# A minibinder on the loops of dihydrofolate reductase

The target is a bacterial dihydrofolate reductase: MYLIAAVDQNWAIGYQNKLLARISPDLKRFKALTLGHPVLLGRKTLETFPGGKPLPGRQNYILSTNPDYKVENAVVLHSLEEAKAVCPADTFVIGGGQVYRAALDWCDTAYITKIHASFEADAWFPNLDDLPEWELAEEEPVLEDGGLSFHYATYRRKG

The starting design is a minibinder of 75 residues: QSVFEQMTPEDKKKYLKVSKELNFWYDLYWKHMKQPNSISEKQRAELLKQHDERRDKYMDLMWEIEKRIEKRNNQ

The site consists mostly of loops. At its center, target P50 and P56 offer nonpolar rings, while target K18, R22, K31, K53, E72 and N73 supply charged and polar groups around them. Two binder helices lie against this surface.

All structures and binding effects here are predictions from modelled interfaces, not measurements. Each round makes substitutions in the best design so far, called the baseline.

## The central prolines and their polar rim

Round 1 combines L22F and H51Y. Binder L22 rests on target P50, and binder H51 on target P56. The variant is predicted to perform better than the baseline, and both substitutions are kept. The phenylalanine reaches target K53 as well as P50, and the tyrosine stays on P56, although some neighboring contacts disappear. Larger rings may cover the loop better, but neither substitution can take the credit alone.

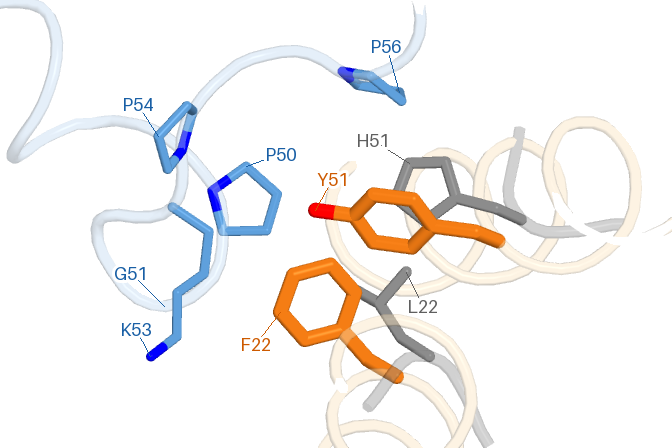
L22F and H51Y are shown near target P50, K53 and P56, with old side chains gray, new ones orange and target residues blue. Throughout, dashed lines are the polar contacts of just the one model drawn; the discussion ignores those that don't recur across predictions.

Round 2 pairs W30H with D60Q. Binder W30 touches target N73, and binder D60 forms a salt bridge with target R22. The result is a large loss of predicted affinity. The variant cannot be placed reliably, so the cause is uncertain: the smaller ring, the missing charge or both could matter.

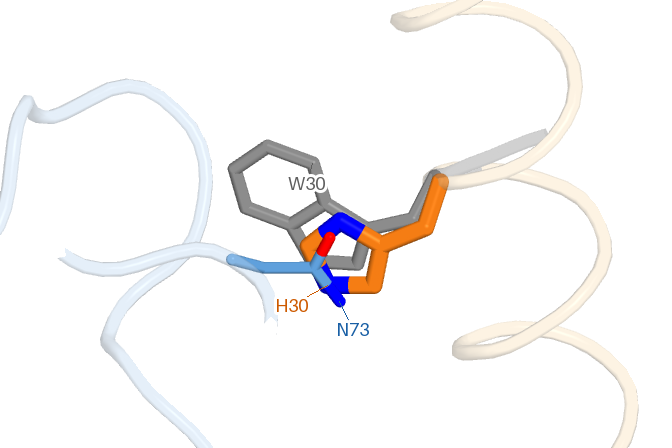
W30H is overlaid on the baseline pose beside target N73.

Round 3 tries K34Q and M59Y. Binder K34 makes a salt bridge to target E72 and a hydrogen bond to N73, while binder M59 lies against target R22 and P50. Modelled binding drops sharply. No dependable arrangement emerges to show whether lost charge or added bulk is responsible.

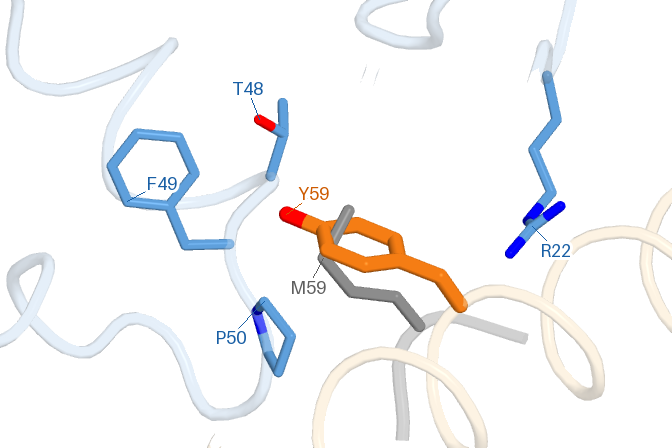
M59Y is shown with target R22, T48, F49 and P50.

Round 4 introduces E66Q, replacing a glutamate that pairs with target K18. This makes the binder stickier in the prediction, and it joins the baseline. The glutamine still touches K18, without a salt bridge. Elsewhere, binder D52 gains contact with target P56, and binder Y29 loses its hydrogen bond to the target G57 backbone. The original ion pair appears dispensable, though the contacts do not clearly explain the gain.

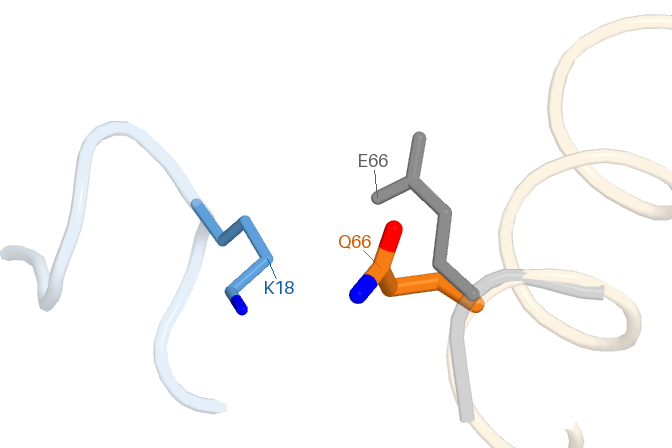
E66Q is shown beside target K18.

## The first helix against target K53

Round 5 makes F22Y, adding a hydroxyl to the ring that lies on target P50 and K53. The variant is expected to bind far worse. It has no trustworthy modelled position, but one possibility is that the hydroxyl finds neither room nor a hydrogen-bond partner against the loop.

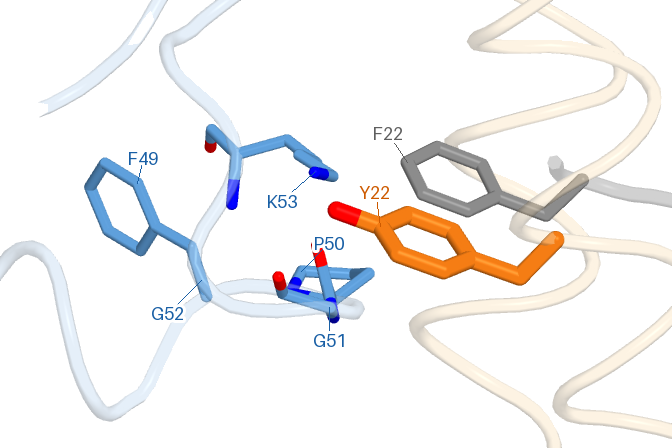
F22Y is overlaid on the baseline pose near target P50, G51 and K53.

Round 6 removes a hydroxyl through Y26F. In the baseline, binder Y26 leans on target K53 and hydrogen-bonds to N73. The variant is computed to perform far worse, and its placement is unresolved. Because phenylalanine keeps the ring, loss of the hydrogen bond is the likely cause.

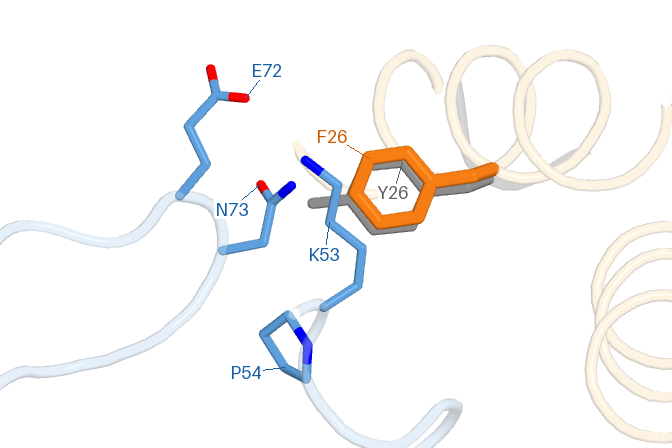
Y26F is overlaid on the baseline pose near target K53 and N73.

## The second helix and the neighboring rim

Round 7 combines D56E with M59Y. Binder D56 forms a salt bridge with target K31, and binder M59 touches target P50. Predicted affinity suffers a large loss. The glutamate finds no stable partner, while the tyrosine contacts target R22, L27 and P50. Binder Y51 also loses a hydrogen bond to the target P54 backbone. The longer acid or the bulkier ring may disturb the fit of the helix.

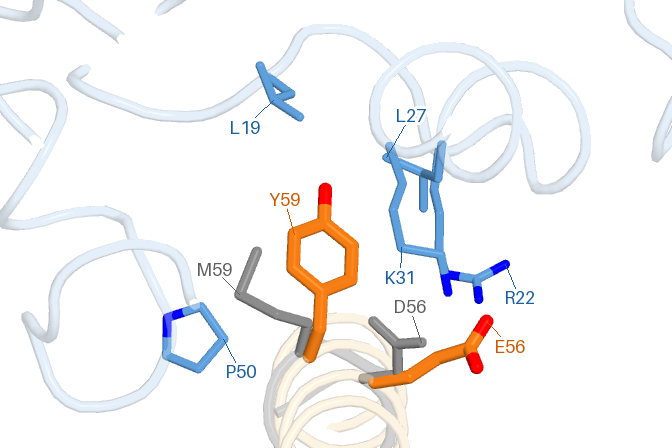
D56E and M59Y are shown with target R22, L27, K31 and P50.

Round 8 tries R55F and Q66D. Binder R55 lies across target P50 and P56, and binder Q66 touches target K18. Modelled binding rises, and both substitutions carry forward. The phenylalanine contacts target F49 and L55 in addition to both prolines, and the aspartate restores a salt bridge with K18. Binder M59 now also reaches target F49, and binder W63 reaches target L19. An aromatic ring plausibly suits this nonpolar patch better than a charged arginine, although the aspartate may share in the gain.

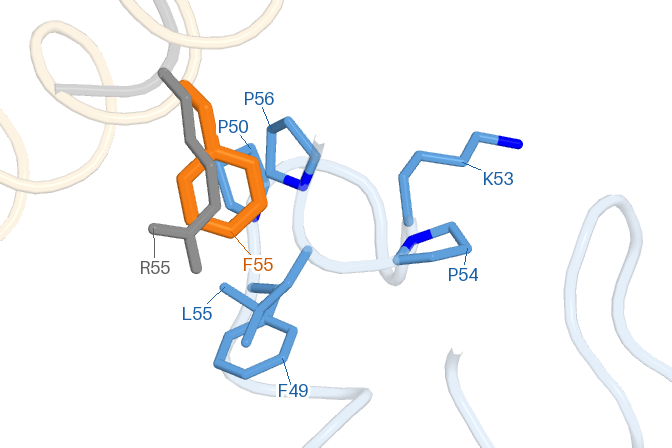
R55F is shown among target F49, P50, L55 and P56.

Round 9 pairs K34R with Y51W. Binder K34 hydrogen-bonds to target N73, while binder Y51 sits on target P56 and bonds to the P54 backbone. The pair leaves the binder less sticky in the prediction. Arginine keeps the bond to N73. Tryptophan touches target L55 and P56 but gives up the backbone bond, and binder F55 loses contact with target F49. The larger ring may unsettle the central packing, though its effect is not isolated.

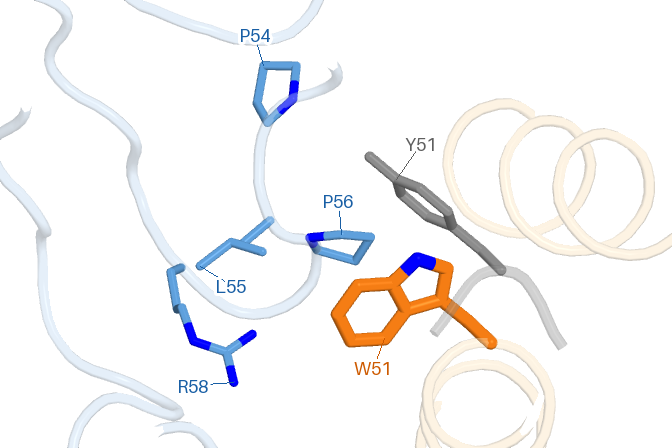
Y51W is shown with target P54, L55, P56 and R58.

Round 10 makes W63P, replacing a ring that spans target L19, A21 and R22. The variant is predicted to bind far worse. Proline retains only the R22 contact, and new interactions between binder M59 and that arginine do not compensate. The loss probably reflects reduced coverage, and proline may also distort the helix.

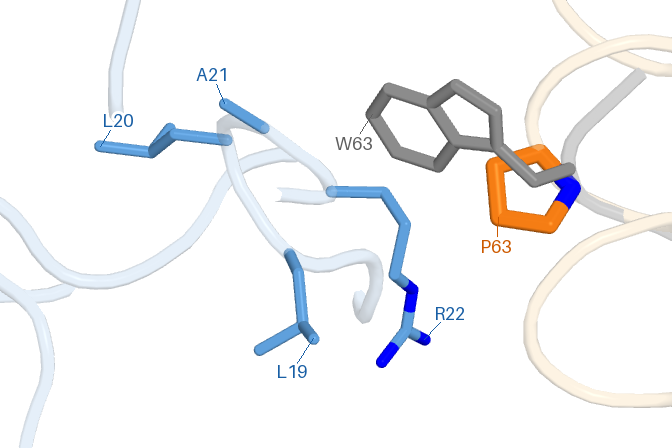
W63P is shown beside target L19, L20, A21 and R22.

Round 11 combines Y51H and F55Y. Binder Y51 engages target P56 and the P54 backbone, and binder F55 covers target F49, P50, L55 and P56. The variant is computed to perform far worse than the baseline. Histidine keeps only P56, the new tyrosine keeps only P50 and L55, and binder M59 parts from target F49. Histidine may be too short for the backbone bond, and a hydroxyl may fit poorly in the nonpolar patch.

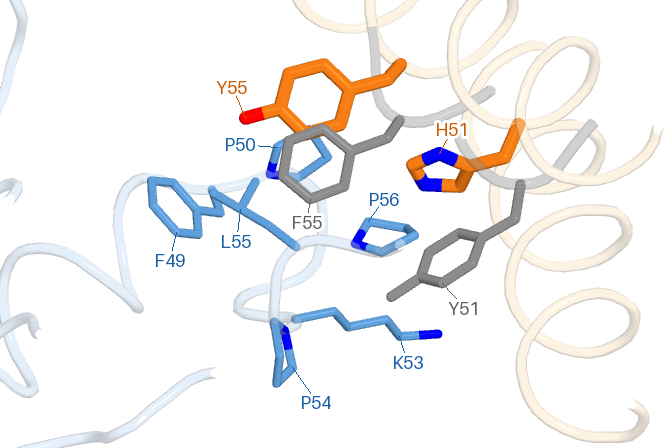
Y51H and F55Y are shown with target F49, P50, P54, L55 and P56.

## Both helices at the proline loop and target N73

Round 12 pairs K34Y with Y51K. Binder K34 bonds to target N73, and binder Y51 holds target P54 and P56. A large loss of affinity is predicted, with no reliable geometry for the complex. A flexible lysine is probably a poor replacement for the ring and hydroxyl at binder position 51, but either substitution could contribute.

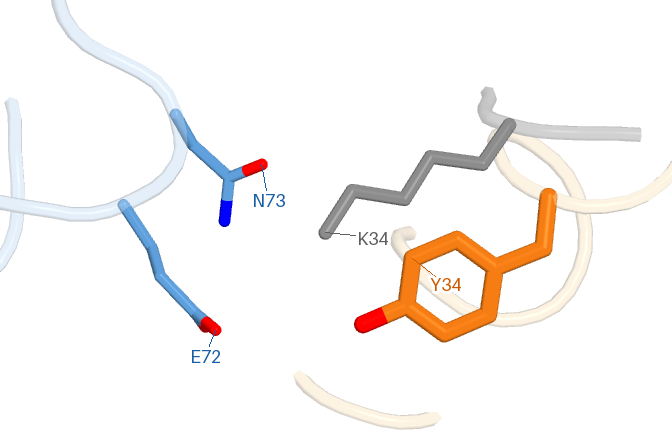
K34Y is overlaid on the baseline pose beside target E72 and N73.

Round 13 tries F22V and M59E. Binder F22 contacts target P50 and K53, and binder M59 contacts target F49 and P50. Modelled binding falls steeply. Valine reaches only P50, while glutamate leaves both of methionine's partners for target L27. A smaller side chain and a charge near nonpolar surface may each carry a cost.

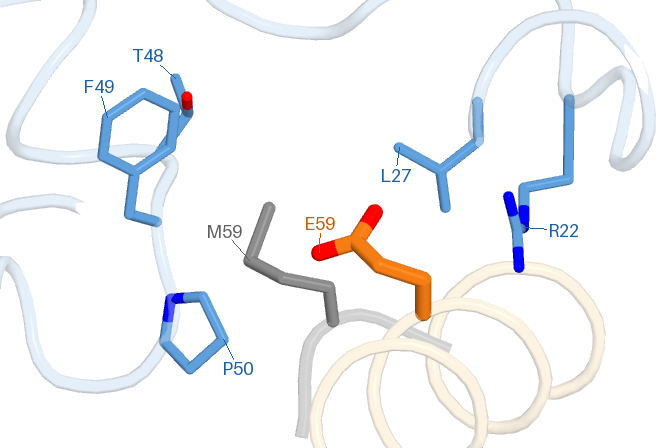
M59E is shown with target R22, L27, F49 and P50.

Round 14 makes K34H alone, at the lysine that hydrogen-bonds to target N73. The binder is predicted to be about as sticky as before, and the baseline keeps its lysine. Histidine preserves the bond, which suggests that a polar partner for N73 can suffice without a full positive charge.

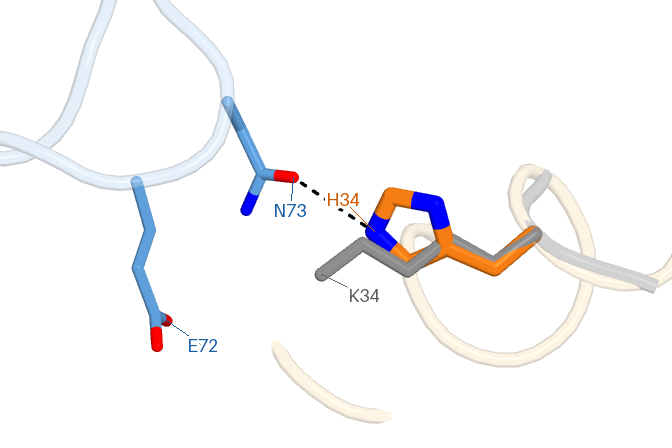
K34H is shown beside target E72 and N73.

Round 15 isolates F22V, removing the ring from target P50 and K53. The variant is expected to bind worse. Valine again touches only P50. Binder Y51 loses its bond to the target P54 backbone, and binder D52 loses its salt bridge to target K31, so the ring may help seat both helices. The milder loss than in round 13 suggests that M59E does additional harm there.

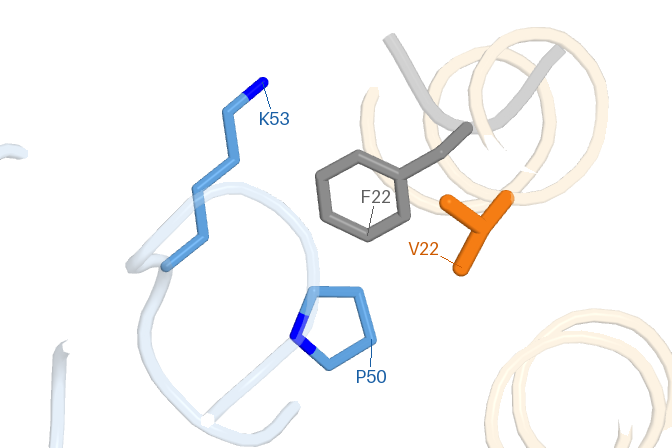
F22V is shown with target P50 and K53.

Round 16 combines F22I and Y51L, replacing the ring on target P50 and K53 and the ring that engages target P54 and P56. The variant is predicted to perform far worse than the baseline. Isoleucine keeps both partners, and leucine touches P56 without the backbone bond. Binder F55 and M59 both lose target F49. Branched aliphatic side chains seem able to reach the loop without supporting the same fit, though their separate effects are unknown.

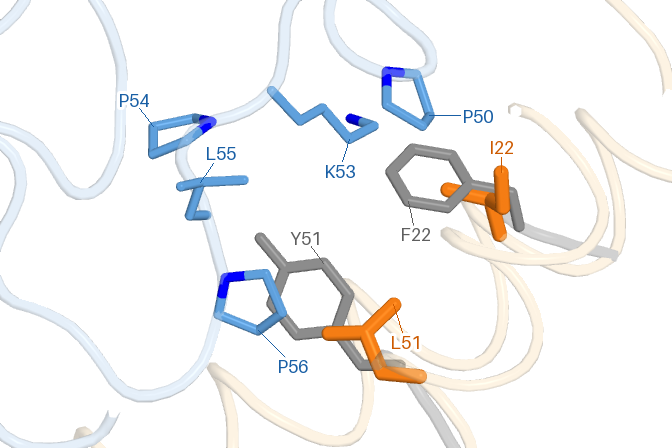
F22I and Y51L are shown with target P50, K53, P54 and P56.

## The interface as a whole

The best design is the one from round 8: QSVFEQMTPEDKKKYLKVSKEFNFWYDLYWKHMKQPNSISEKQRAELLKQYDERFDKYMDLMWEIDKRIEKRNNQ

It differs from the start by L22F, H51Y, R55F and E66D. Its interface is modelled with confidence, and its predicted binding is far better than that of the starting design.

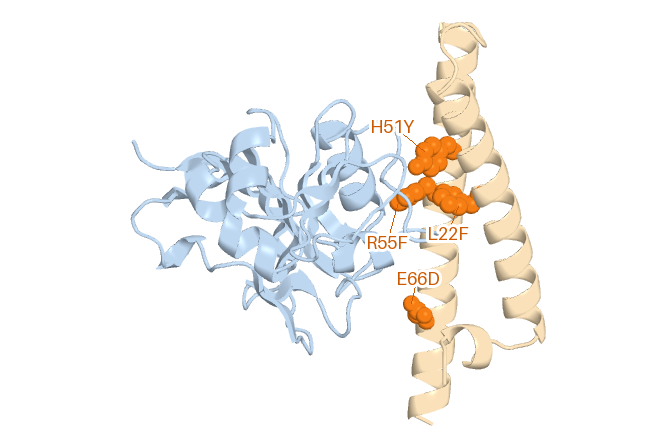
The final complex is shown with the target pale blue, the binder pale orange and the side chains that differ from the start as orange spheres.

The predictions favor an aromatic and nonpolar center. Binder F22 lies on target P50 and K53, binder F55 spans target F49, P50, L55 and P56, and binder M59 packs alongside. Binder W63 supplies a broad ring for target L19, A21 and R22. Tyrosine is favored where it makes a hydrogen bond, as binder Y26 does with target N73 and binder Y51 with the target P54 backbone.

At the rim, the favored design pairs binder D52 and D56 with target K31, binder D60 with target R22, and binder D66 with target K18, although neutral glutamine also serves at position 66. Facing target N73, the binder keeps W30 and accepts lysine or histidine at position 34.

Single substitutions argue against tyrosine or valine at binder position 22, phenylalanine at 26 and proline at 63. Paired substitutions caution, less conclusively, against replacing binder Y51, adding a hydroxyl at 55, or placing tyrosine or glutamate at 59.